The target is a Tat pathway signal sequence domain protein.

Target sequence: MRKSRLALSGAAAAGAIAISGLAAAPMASASAAASVTGSYAYYNSSTNVLTSRDTRVDGVSSVAQLRYVSNGTTYIATLTNSQGSGEQAQAQSSGLRGSVYVRACLNNRSAGTGVYGCSGWVATAA

Starting binder sequence: MSDVSFEFEPGDPKVPGFVVIDSNGKAAYVVKDDDGIYRFKEREFSKDPEERQKEVDEFLKEF

All structures and changes in binding described here are computed predictions, and none has been checked by experiment.

Design 1 changes the binder from P to D at position 16, I to V at 21 and S to Y at 23, and predicted affinity is lower. Originally, P16 lies against target Y68 and L96, I21 pairs its backbone with target Q90, and S23 hydrogen bonds to target Q83 and E87. The new binder cannot be placed reliably, so the cause is uncertain. The starting binder remains the running best.

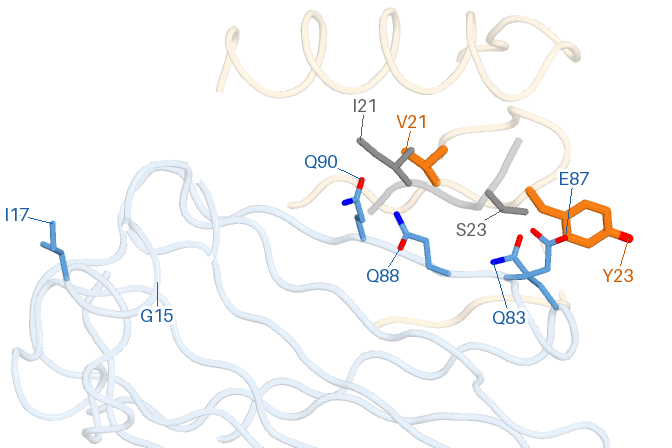
Edits S23Y and I21V near target Q83, E87, Q88 and Q90, with old side chains gray, new ones orange and target residues blue. These views use one predicted model apiece and draw its polar contacts as dashes; some don't hold up in repeat predictions, and the text doesn't count them.

Design 2, with D to E at position 3 and V to P at 20, is predicted to destabilize the complex and is set aside. Binder D3 originally touches target S82 and Q83, while V20 grazes target L79, Q90 and A91. The new binding mode is again uncertain, though proline, lacking an amide hydrogen, may distort the strand containing position 20.

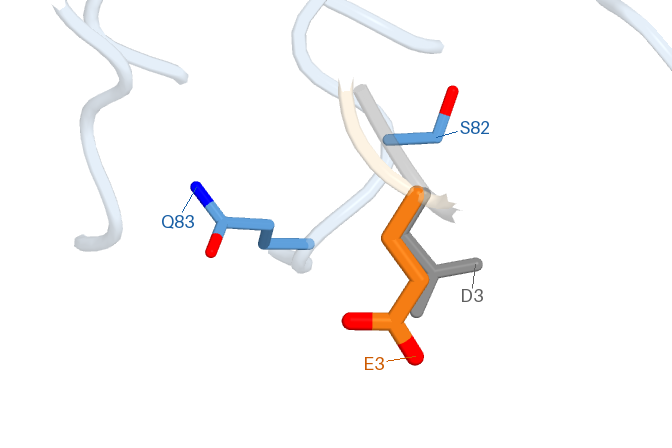
Edit D3E with target S82 and Q83.

Design 3 introduces F to W at position 18 and I to W at 21. Predicted affinity is higher, making this the running best. Where F18 rests only against target S93, W18 also reaches L66, A91, Q92 and L96. Binder W21 keeps the backbone bond to target Q90, adds another hydrogen bond to it and covers V49, A91 and Q92. The broad indole rings probably bury more of the target's strand surface, although their contributions cannot be separated.

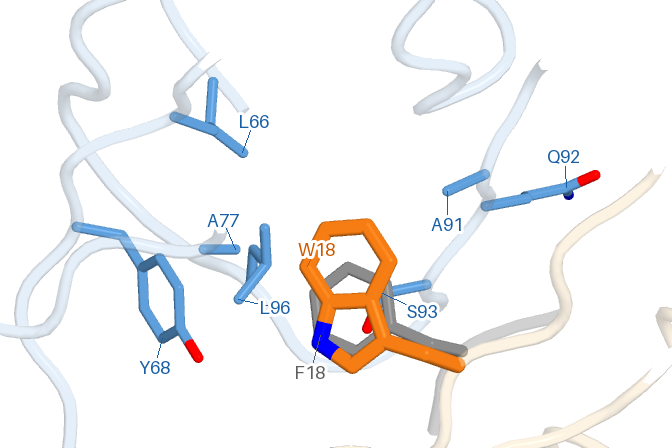
Edit F18W with target L66, Y68, A77, A91, Q92, S93 and L96.

Design 4 combines D to G at position 3 with F to I at 6 and is predicted to stabilize the complex greatly. Binder G3 retains the backbone bond to target S82 but gives up contact with Q83. I6 only skims target A77, T78, L79 and A91, which F6 contacts fully. Elsewhere, binder W18 gains target A77, and binder K14 and V15 gain target Y75 and G95. These mixed changes do not readily explain the gain, though a smaller, β-branched residue may let the strand settle better. Both edits join the running best.

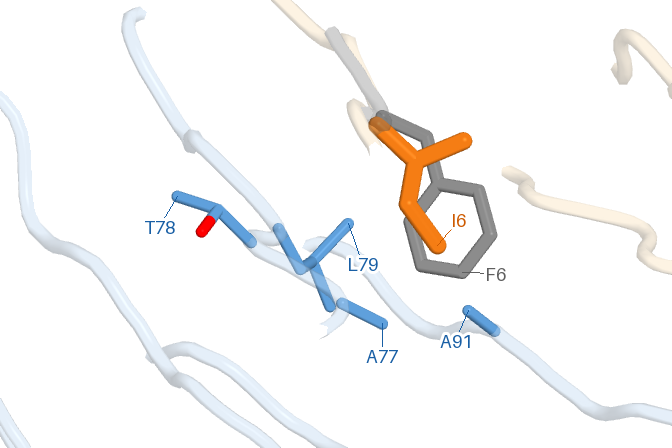
Edit F6I with target A77, T78, L79 and A91.

Design 5 makes P to K at position 10, G to L at 17 and W to F at 18, leaving predicted affinity essentially unchanged. Binder K10 loses proline's close fit against target T73 and Y75, and F18 covers less than W18, missing target A77, A91 and Q92. A new hydrogen bond from the L17 backbone to target S93 may compensate. The running best is retained.

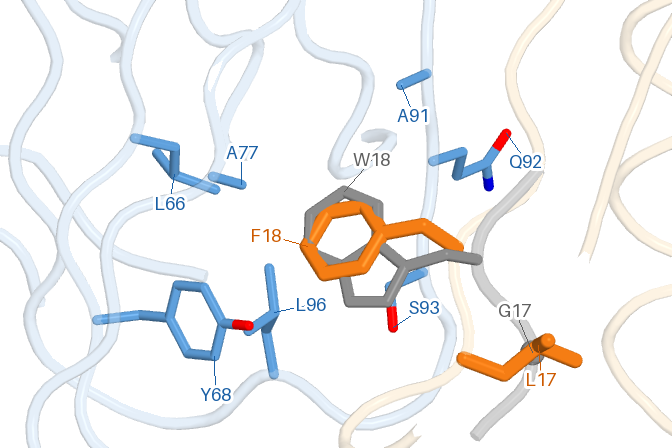
Edits W18F and G17L with target L66, Y68, A77, A91, S93 and L96.

Design 6 carries I to F at position 6, G to P at 17 and W to E at 21. Predicted affinity is much lower, and the edits are dropped. Binder F6 regains its earlier contacts and the P17 backbone bonds to target S93, but E21 keeps only the backbone pairing with target Q90. The binder moves, and its D57 loses a hydrogen bond to target Q92. Replacing the ring over target V49 and A91 with a carboxylate is a plausible cause, as is reversing the earlier edit at position 6.

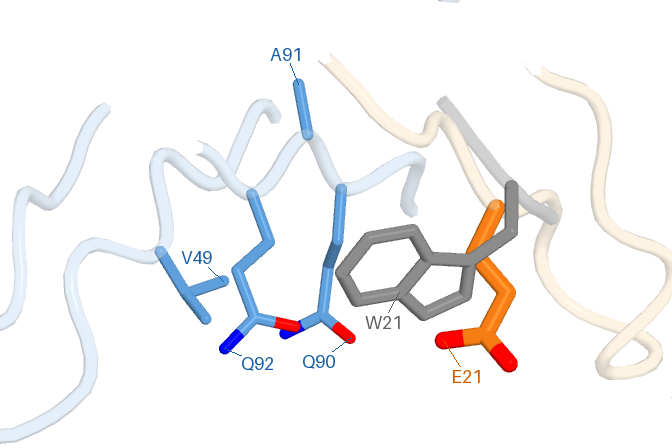
Edit W21E with target V49, Q90, A91 and Q92.

In design 7, S to A at position 23 and L to D at 60 are predicted to destabilize the complex strongly, so neither is kept. Binder A23 touches target E87 but lacks serine's hydroxyl for bonding to it. On the binder's helix, L60 lies across target Q92, S93 and S94, whereas D60 finds no lasting partner. The binder sits differently, perhaps because a short, charged side chain cannot supply leucine's support.

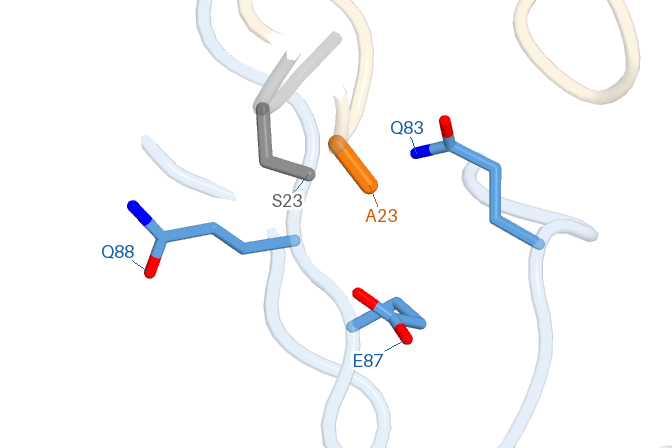
Edit S23A with target Q83, E87 and Q88.

Design 8 has S to E at position 5, I to L at 6 and L to Y at 60. Predicted affinity is far lower, and the running best stands. Binder E5 adds a salt bridge to target R109, and L6 nestles against target L79 and A91. However, Y60 makes no persistent contact, binder D57 releases target Q92, and binder V20 and W21 lose target A91. The added contacts apparently cannot offset these losses.

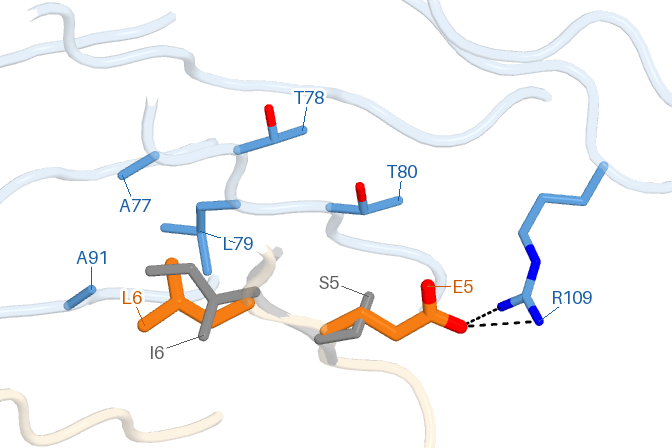
Edits S5E and I6L with target A77, T78, L79, T80, A91 and R109.

Design 9, comprising P to W at position 10, P to M at 13 and F to N at 63, is predicted to destabilize the complex substantially and is discarded. Binder W10 only brushes target Y75 and loses T73, M13 remains peripheral, and N63 loses a faint contact with target S94. These modest changes leave the size of the drop unexplained, though removing two prolines may loosen the loop.

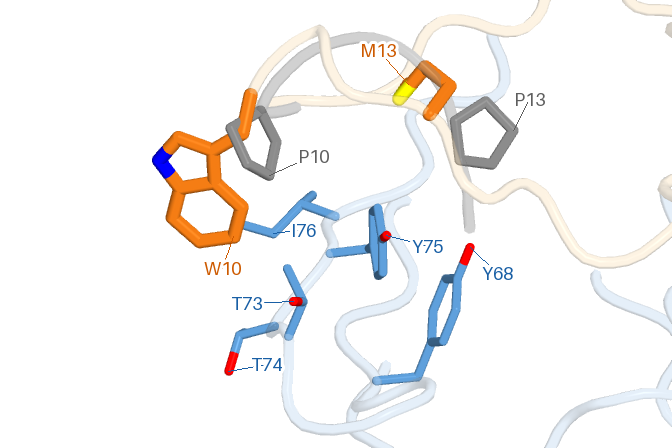
Edits P10W and P13M with target Y68, T73, T74, Y75 and I76.

Design 10 brings D to P at position 12, G to P at 17 and V to I at 56. Predicted affinity is higher, and this becomes the running best. Binder P12, like D12, just grazes target Y75, and I56 touches target Q92 less than V56 does. The P17 backbone gains a hydrogen bond to target S93, and binder S23 gains bonds to target Q83. The prolines may preorganize the loop between the binder's strands, but no edit is isolated.

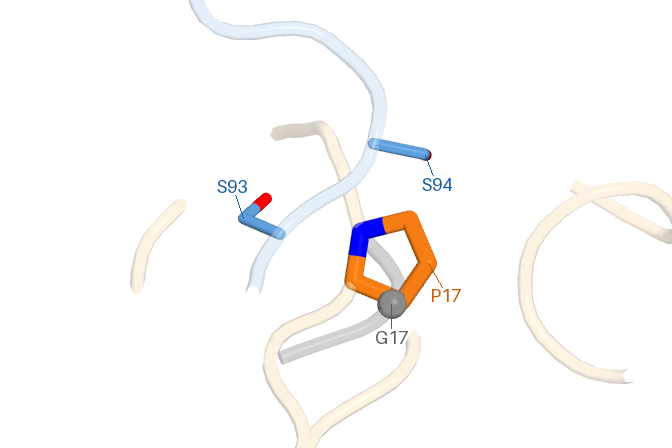
Edit G17P with target S93 and S94.

With I to Q at position 6 and E to A at 9, design 11 has much lower predicted affinity and is not adopted. Binder Q6 loses isoleucine's light contact with target A77, T78, L79 and A91, and A9 no longer pairs with the backbone of target I76. Binder G3 and V4 also lose their contacts, suggesting that the first strand peels away, possibly because polar glutamine suits this largely nonpolar patch poorly.

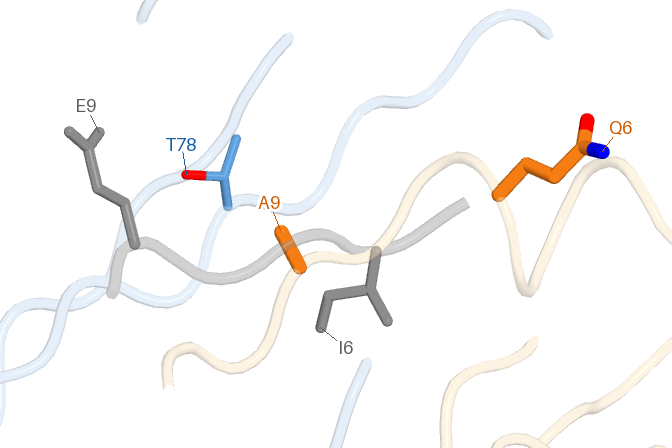
Edits I6Q and E9A near target T78, with the old binder overlaid on the new pose.

Design 12 substitutes P to K at position 17 and Q to T at 53, which is predicted to destabilize the complex. The backbone bond at binder position 17 moves from target S93 to S94. Binder T53 touches target T47 and bonds to Q92 through the backbone, while binder D57 and L60 both lose Q92. A looser hold on that glutamine may explain the result. The running best is unchanged.

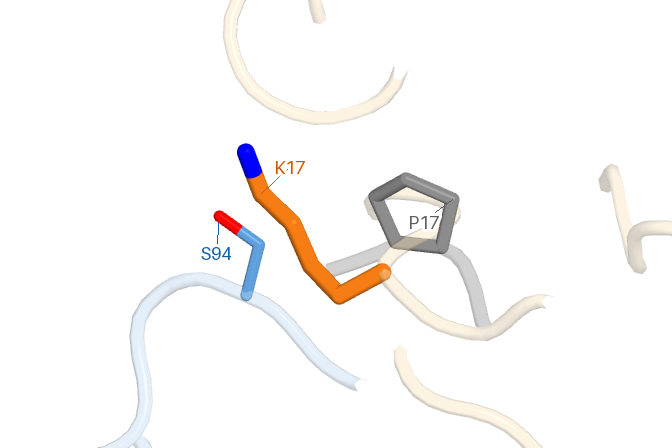
Edit P17K near target S94, with the old binder overlaid on the new pose.

Design 13 pairs I to V at position 6 with E to Q at 7 and has a roughly neutral predicted effect. Binder V6 skims only target T78 but remains nonpolar and β-branched, and Q7 preserves the backbone bond to T78. Neither the extra carbon nor the charge appears essential. The running best keeps I6 and E7.

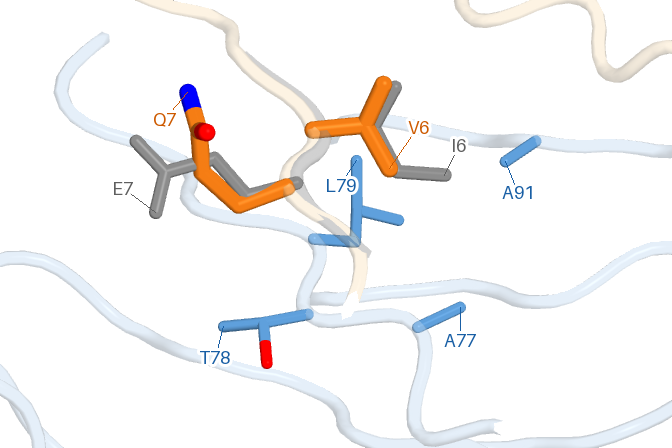
Edits E7Q and I6V with target A77, T78, L79 and A91.

For design 14, S to N at position 5 and P to L at 10, predicted affinity is sharply lower, and both edits are dropped. Binder N5 maintains backbone pairing with target T80, but L10 loses close contact with target T73 and Y75, and binder S23 lets go of target Q83. Since K10 is tolerated in design 5, losing proline's contacts may not be the whole explanation. Asparagine's low strand propensity could contribute.

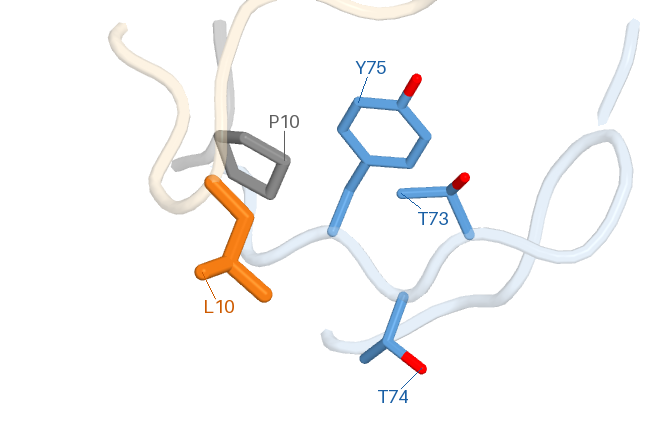
Edit P10L with target T73, T74 and Y75.

Design 15, with E to D at position 7 and P to F at 16, is predicted to destabilize the complex and is not kept. Binder D7 retains the backbone bond to target T78 and adds a salt bridge to target R5. F16 loses proline's contact with target G95, while binder W18 loses target L66 and binder S23 loses target Q83. The loop may no longer position W18 as well.

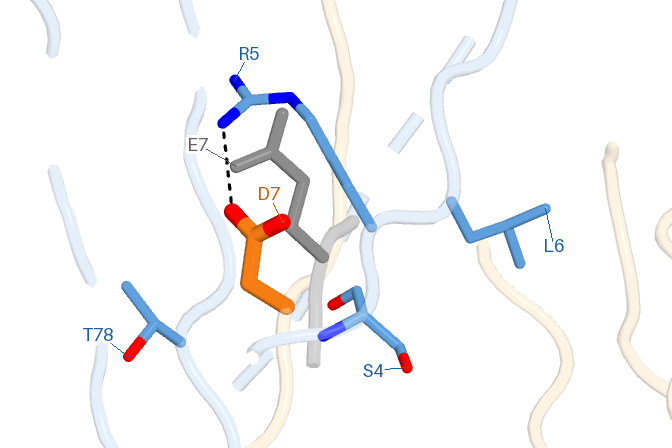
Edit E7D with target S4, R5, L6 and T78.

Design 16 makes K to S at position 14 and Q to N at 53. Predicted affinity is lower, so the running best stays. Binder S14 comes closer to target Y75 than K14 does, but N53 loses the hydrogen bond to target Q92, probably because asparagine is one methylene shorter than glutamine.

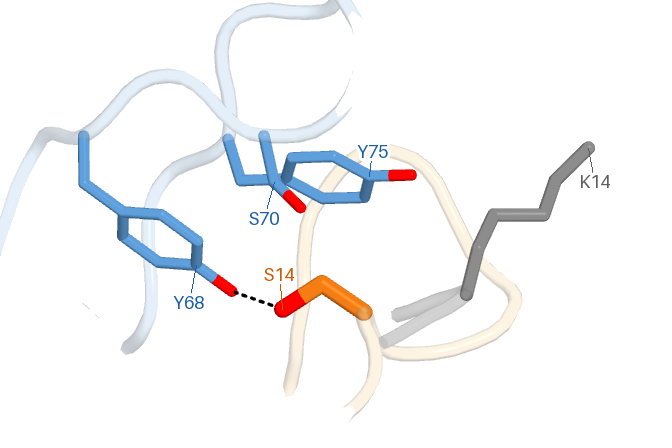
Edit K14S with target Y68, S70 and Y75.

The best overall is design 10, which carries the edits of designs 3 and 4 along with its own. Its predicted affinity is far higher than the starting binder's, and its interface is modelled with confidence.

Final binder sequence: MSGVSIEFEPGPPKVPPWVVWDSNGKAAYVVKDDDGIYRFKEREFSKDPEERQKEIDEFLKEF

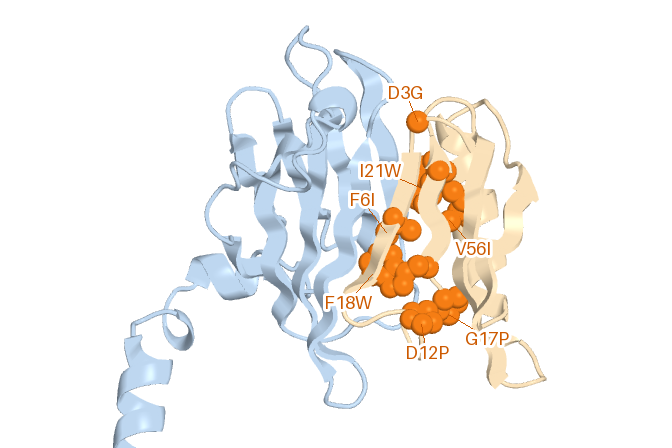
The final complex, with the target pale blue, the binder pale orange and side chains that differ from the start as orange spheres.

The predictions favor a binder that pairs its backbone with two target strands: binder positions 3, 5, 7 and 9 with target S82, T80, T78 and I76, and binder positions 19 and 21 with target Q92 and Q90. They favor large aromatics at binder positions 18 and 21, covering target L66, Y68, A77, A91 and L96 and target V49, Q90 and Q92, respectively. Position 6 does best with a β-branched nonpolar residue, alongside glycine at 3. Prolines at 10, 12, 16 and 17 suit the loop running past target Y75, G95 and S93. Binder S23 supplies a small hydrogen-bonding group for target Q83 and E87, while binder Q53, D57 and L60 hold target Q92 with two polar side chains and an aliphatic one.

Because edits always come in groups, these preferences are inferences. The predictions argue against proline at binder position 20, glutamine at 6, glutamate at 21, shorter side chains at 53, and aspartate or tyrosine at 60. They also give no reason to pursue salt bridges to target R5 or R109 at the expense of the central contacts.